The starting design is an 81-residue minibinder that rests its first and fourth helices against a loop-rich surface of its target, a putative tRNA (cytidine(34)-2'-O)-methyltransferase from the PVC group. Every structure and every effect on binding described here is computed, not measured.

Target sequence: MNIVLFQPLIPQNTGTIGRLTVCTDNDLHLIKPLGFELDEKKIKKAGMDYWPHVKLHIHESWEDFLNNTPEDKTMVFCTTKCKKTIYEHTFTEDDYLIFGNESHGLPPEFYENFQDSLCTIPMRGDHLRSHNLANSVSIVTYEAIRQISYT

Starting design: RREQILRAINIHKQIAKYAEDPVYRELGRMAIAVLEKLLRGEEAEAEAREFDREVAKQEGDDDHLQLLRYMVEVIEDIINQ

The two are predicted to dock like this:
Amino acid sequence: MNIVLFQPLIPQNTGTIGRLTVCTDNDLHLIKPLGFELDEKKIKKAGMDYWPHVKLHIHESWEDFLNNTPEDKTMVFCTTKCKKTIYEHTFTEDDYLIFGNESHGLPPEFYENFQDSLCTIPMRGDHLRSHNLANSVSIVTYEAIRQISYT
Amino acid sequence: RREQILRAINIHKQIAKYAEDPVYRELGRMAIAVLEKLLRGEEAEAEAREFDREVAKQEGDDDHLQLLRYMVEVIEDIINQ
């Protein structure tokens, strides 16, 4: 699978997600602009020994990402702004899992342009804030792995 | 330096606009004031320490608070350049 971070802002989250992608044998895509430099020590610290093994793809923009992505691949956008849960989506090995940034999530136009490709992580608590970005990626990735490898 | 400051200002504008917690929105505005002084070449160490103290009072692990904590470090790095 392909884990795609839209304009990530916190280097520690990206480093932790990079480690996850190595542990799960997935590709990591970062869509510029980033809120940090890629050689920043905080990425290396959060990624530990795994960061050199990350299958990293850097895209200059969302448009650049679209132009370099095969049209026959499924994109799935994880957001709190929809009703379809991750448990209702059928994940495949070639999917692109798209996550918004830590400040404002996805651009507003994505909700209209990709409305049939949105999914959410259901939350059950009464005092909720949205999940941390690294936690969101972990939850969606392992639901996808469960479907592909364990069902 | 200038690009680093402008990037940090934009990040805090997003916090001031999108954070559900009004305390976080005010912290975003406080950080913008510090960064704008630094962009003008003014001394801002006292204001930066106040921002650090106010962020340190907050408890939790949500993305906006994590971003504010990261920005305390970014402001310190800018001042020490």

On the binder's helix 1, Arg7 forms a salt bridge with target Glu37, while Gln14 and Tyr18 meet target His104. On helix 4, Leu67 lies against target Leu9 and Ile10, Tyr70 hydrogen-bonds to target Glu40, and Glu73 pairs with target Lys42.

## Ile11→Val/Asp63→Asn

I'd call Ile11→Val/Asp63→Asn neutral for predicted binding. On helix 1, valine rests against target Leu9, which isoleucine only grazed. On helix 4, asparagine trades aspartate's hydrogen bond to target Asn132 for one to the backbone of target His131. The exchange seems even, and the start remains the working design.

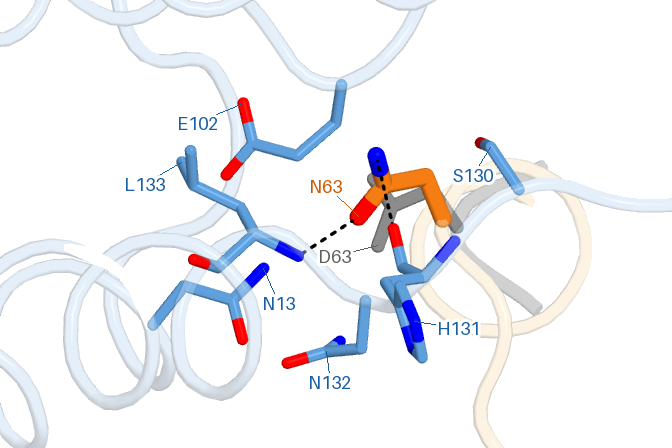
Asp63→Asn near target Glu102, His131, Asn132 and Leu133, with the old side chain gray, the new one orange and target residues blue. Throughout, dashed lines are the polar contacts of just the one model drawn; the discussion ignores those that don't recur across predictions.

## Leu67→Tyr

The mutant carrying Leu67→Tyr roughly matches the working design in predicted binding. Tyrosine covers target Leu9 and Ile10 as leucine does, suggesting that a ring can also serve this hydrophobic patch. Elsewhere, a hydrogen bond to the target backbone appears at binder Arg7 and another disappears at binder His64. Leucine stays.

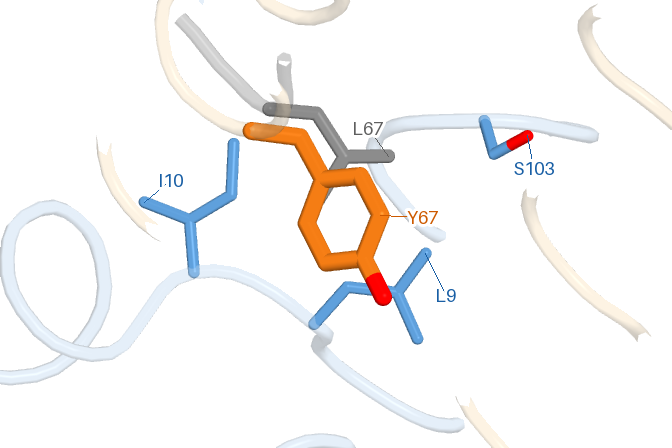
Leu67→Tyr beside target Leu9, Ile10 and Ser103.

## Asn10→Trp

With Asn10→Trp, the complex is predicted to form more readily. Asparagine makes no lasting contact from this helix 1 position, whereas tryptophan reaches target Leu9 and Pro33, probably burying their nonpolar surfaces under its broad ring. Binder Arg7 also gains contact with target Phe36, though binder Asp63 loses some contacts. The replacement joins the working design.

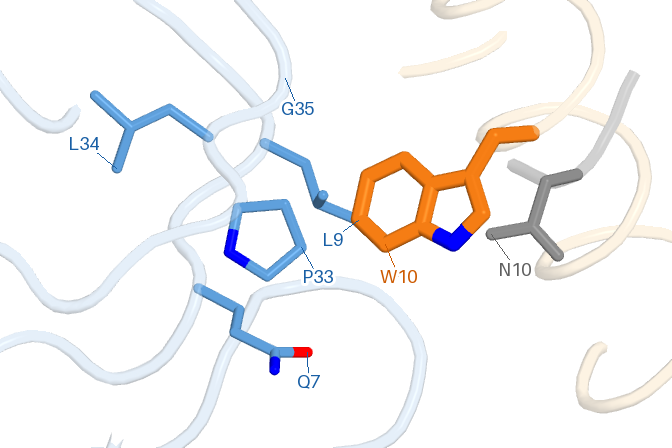
Asn10→Trp with target Gln7, Leu9 and Pro33.

## Trp10→Val

In the presence of Trp10→Val, modelled binding appears diminished. Valine is hydrophobic but apparently too short to reach target Leu9 and Pro33. New contacts from binder Asp21 and Tyr24 to target Arg129 do not make up the difference, so tryptophan stays.

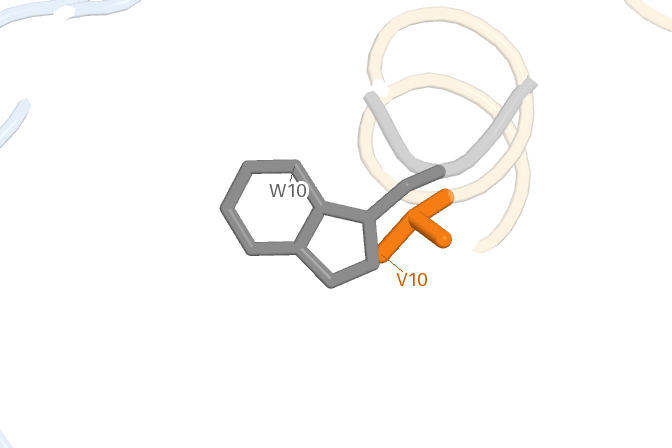
Trp10→Val, with the old binder laid onto the new pose and no target residue close enough to draw.

## Asp63→Thr/Leu67→Gln

In terms of predicted binding, Asp63→Thr/Leu67→Gln makes the binder far inferior to the working design. Aspartate lay against target Glu102, and leucine against target Leu9 and Ile10, but the mutant cannot be placed reliably. A polar glutamine on that greasy patch is a plausible cause, although either replacement could contribute. Neither is kept.

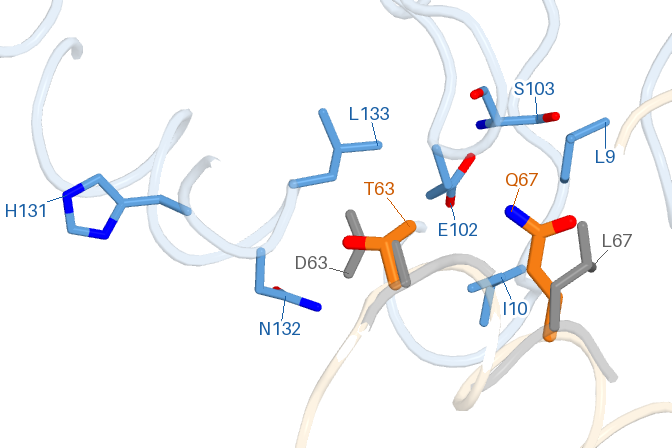
Asp63→Thr/Leu67→Gln near target Leu9, Ile10, Glu102 and Asn132.

## Tyr18→Ser/Asp63→Tyr

Tyr18→Ser/Asp63→Tyr is likely a setback for computed binding. Serine removes the ring that leaned on target His104, while tyrosine adds bulk where aspartate met target Glu102. The resulting arrangement is uncertain and the two effects cannot be separated. Both replacements are dropped.

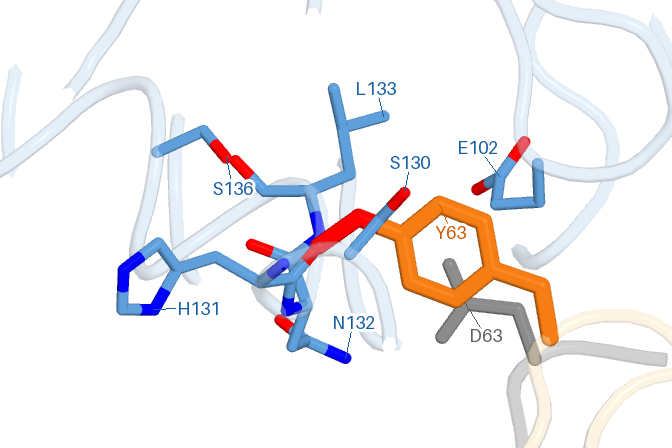
Asp63→Tyr near target Glu102, His131 and Asn132.

## Arg7→His

I'd call Arg7→His a loser for predicted binding. Arginine stretches along target Gly35 and Phe36 and pairs with target Glu37. Histidine, shorter and mostly uncharged, probably cannot do both jobs, though its own contacts are unresolved. Arginine stays.

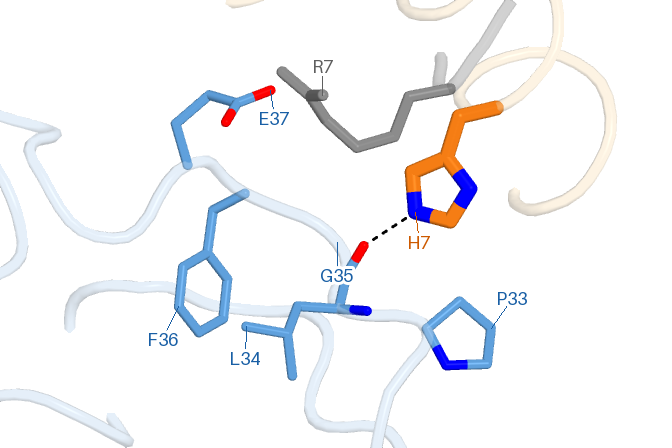
Arg7→His beside target Gly35, Phe36 and Glu37.

## Leu67→Arg

The mutant carrying Leu67→Arg falls far short of the working design in predicted binding. No trustworthy placement emerges, but leucine's partners suggest a reason: target Leu9 and Ile10 offer nothing to offset the cost of burying a charge. Leucine is retained.

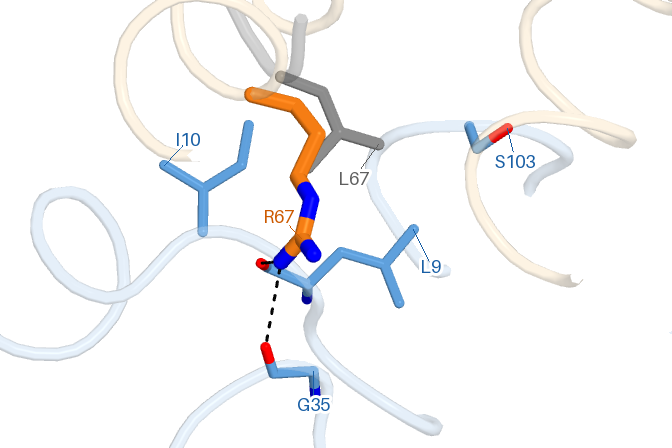
Leu67→Arg with target Leu9, Ile10, Gly35 and Ser103.

## Gln66→Trp/Glu73→Trp

After Gln66→Trp/Glu73→Trp, the complex is expected to form less readily. On helix 4, glutamine only brushed target Ile10 and Asn132, while glutamate paired with target Lys42. Crowding by the large rings or loss of the salt bridge could matter, but the model is too uncertain to say. The working design is unchanged.

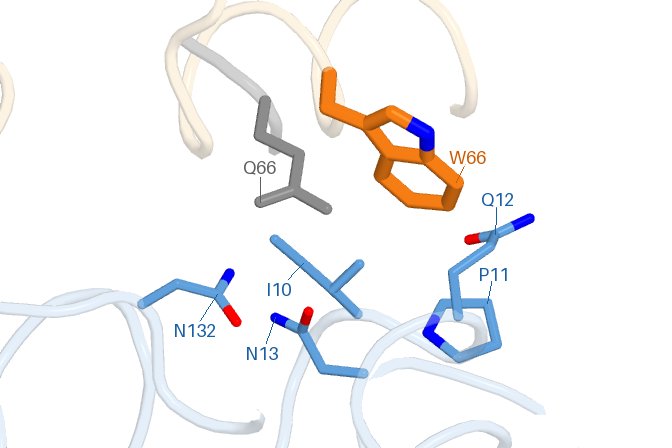
Gln66→Trp near target Ile10, Pro11 and Asn132.

## Ile11→Val/Asp63→Asn alongside Trp10

In the presence of Ile11→Val/Asp63→Asn, predicted binding now appears enhanced. Valine preserves isoleucine's contact with target Gly35. Asparagine adds a hydrogen bond to the backbone of target Glu102 and may also relieve repulsion from that acidic residue. Both are carried forward, and neither can take sole credit. The same pair was neutral before binder Trp10 arrived, so a replacement's value can depend on the rest of the design.

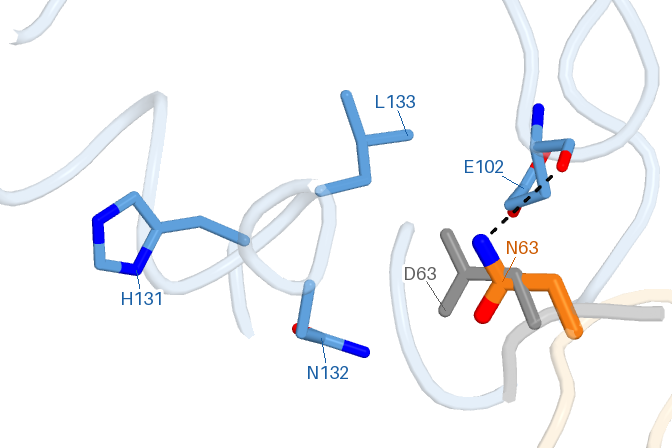
Asp63→Asn beside target Glu102, His131, Asn132 and Leu133.

## Glu73→Gln

In terms of computed binding, Glu73→Gln leaves the binder on par with the working design. The salt bridge to target Lys42 dwindles to a glancing contact, which suggests that this charge pair contributes little. Glutamate stays.

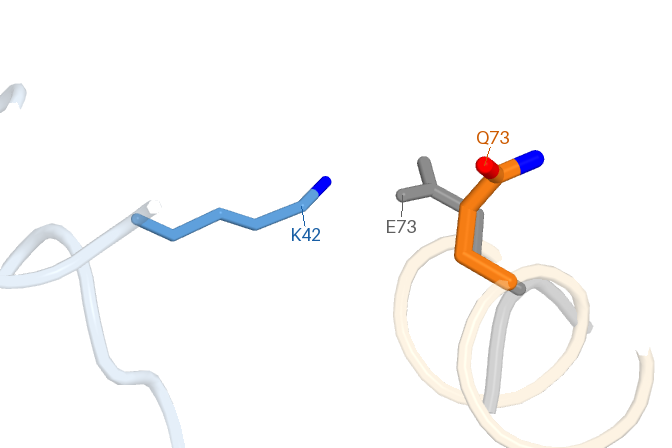
Glu73→Gln next to target Lys42.

## Leu67→Arg alongside Val11 and Asn63

Leu67→Arg is again a large setback for predicted binding. Leucine sits against target Leu9 in this working design, and the mutant finds no dependable fit. The patch seems just as inhospitable to charge as before, and the replacement is discarded.

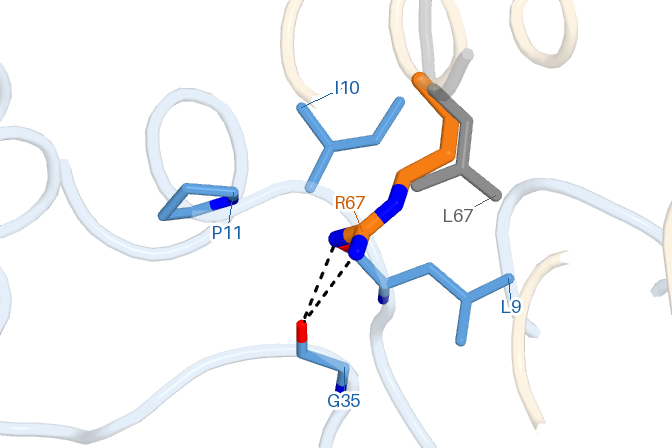
Leu67→Arg near target Leu9, Ile10 and Pro11.

## Met71→Gln

I'd call Met71→Gln a winner for predicted binding. Methionine has no persistent target contact from its place on helix 4, and glutamine only skims target Gly35, so the contacts do not explain the gain. Glutamine enters the working design.

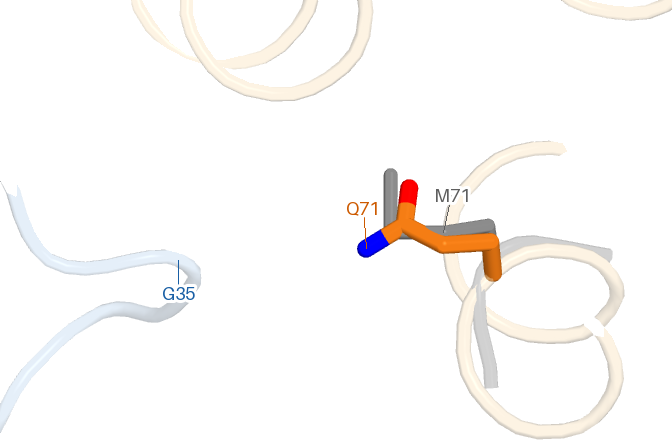
Met71→Gln near target Gly35.

## Trp10→Val alongside Gln71

The mutant carrying Trp10→Val underperforms the working design in modelled binding. Tryptophan's contacts with target Gln7, Leu9 and Pro33 vanish, and binder Arg7 again loses touch with target Phe36. Reach seems to matter in both backgrounds, and tryptophan is retained.

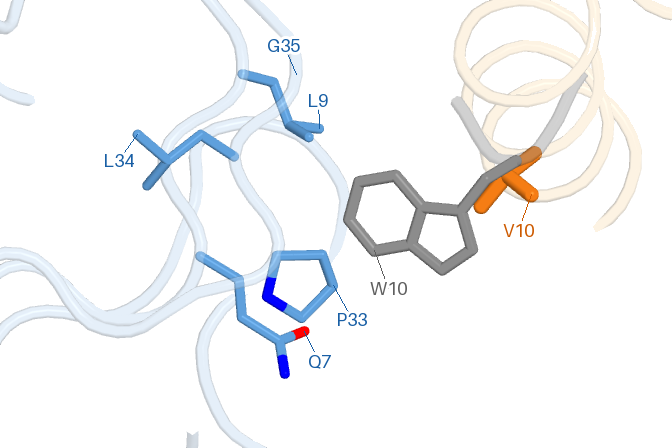
Trp10→Val with target Gln7, Leu9 and Pro33.

## Gln14→Leu

With Gln14→Leu, the complex is predicted to form more readily. Leucine maintains glutamine's contact with target His104 and adds one with target Leu9, plausibly extending the hydrophobic cluster made by binder Trp10 and Leu67. Binder Asn63 also shows its hydrogen bond to the backbone of target Glu102. The replacement is kept.

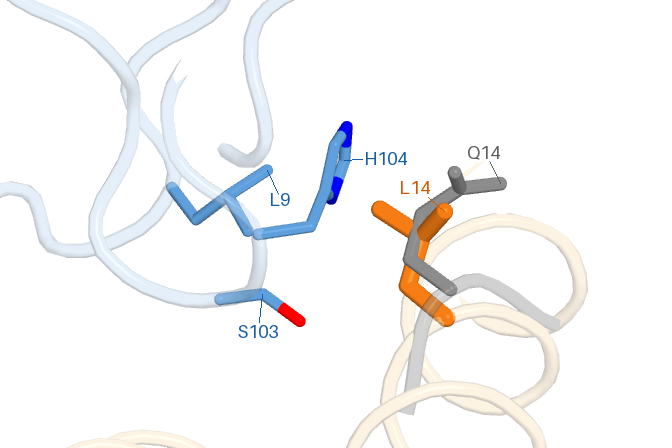
Gln14→Leu with target Leu9, Ser103 and His104.

## Val11→Arg

In the presence of Val11→Arg, computed binding appears sharply diminished. Valine makes only light contact with target Gly35, but light contact need not mean spare room. A long, charged side chain may not fit against this loop, although the mutant's placement is too doubtful to confirm that. Valine stays.

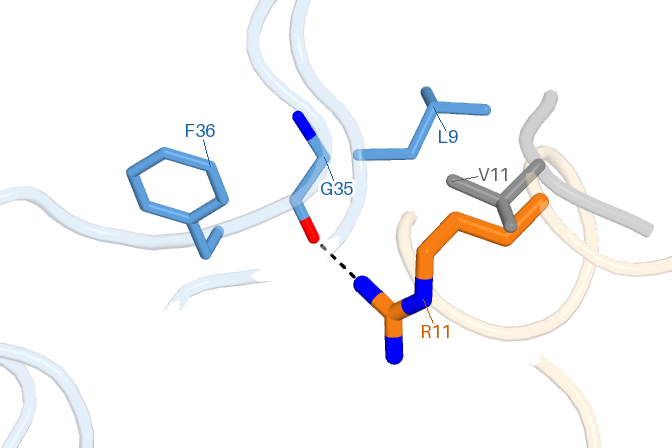
Val11→Arg near target Leu9, Gly35 and Phe36.

## Gln71→Tyr

In terms of predicted binding, Gln71→Tyr makes the binder inferior to the working design. Tyrosine hydrogen-bonds to the backbone of target Gly35, which glutamine hardly reached, but binder His64 loses its bond to the backbone of target Ser103. Perhaps the larger ring nudges helix 4, gaining one bond at the expense of another. Glutamine stays.

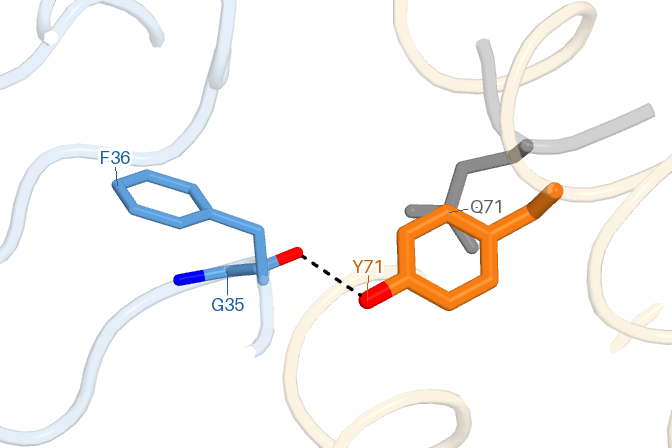
Gln71→Tyr beside target Gly35 and Phe36.

## Tyr18→Trp

Tyr18→Trp is likely a wash for modelled binding. Either ring rests on target His104, and the larger one finds no new partner, while binder Asn63 loses its packing against target Glu102. Tyrosine is retained.

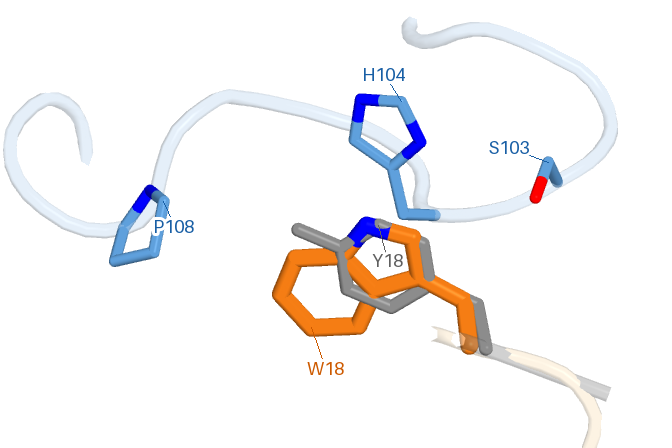
Tyr18→Trp near target Ser103, His104 and Pro108.

## What this target wants

The best design overall carries Asn10→Trp/Ile11→Val/Gln14→Leu/Asp63→Asn/Met71→Gln. It is predicted to bind far better than the start, and its interface is modelled with confidence.

Final design: RREQILRAIWVHKLIAKYAEDPVYRELGRMAIAVLEKLLRGEEAEAEAREFDREVAKQEGDDNHLQLLRYQVEVIEDIINQ

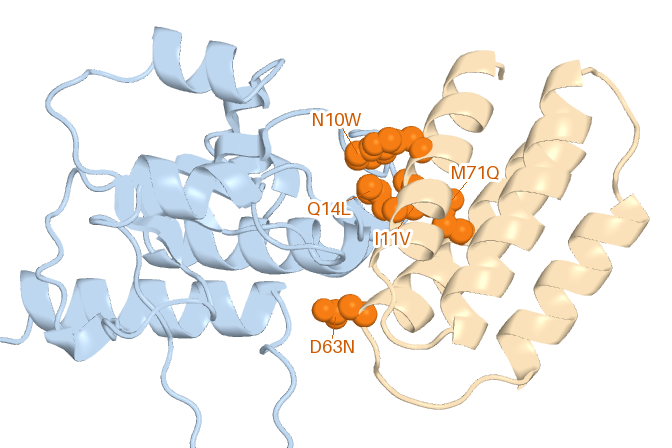
The whole final complex, with the target pale blue, the binder pale orange and side chains that differ from the start as orange spheres.

The predictions favor hydrophobic cover around target Leu9, supplied by the binder's large Trp10 ring, Leu14 and Leu67, with tyrosine an acceptable alternative at 67. An aromatic residue at binder position 18 suits target His104, and binder Tyr70, never varied, lies against target Pro11, Glu40 and Lys42.

Around that center, they favor binder Arg7 opposite target Glu37, the compact Val11 together with the neutral Asn63, and glutamine at 71. Binder Asp62 and His64, also untested, make polar contacts with target Arg129 and Ser103 respectively, while the charge on binder Glu73 appears dispensable.

Above all, the predictions argue against arginine at binder positions 11 and 67. They also disfavor a short side chain at 10, histidine at 7 and tyrosine at 71.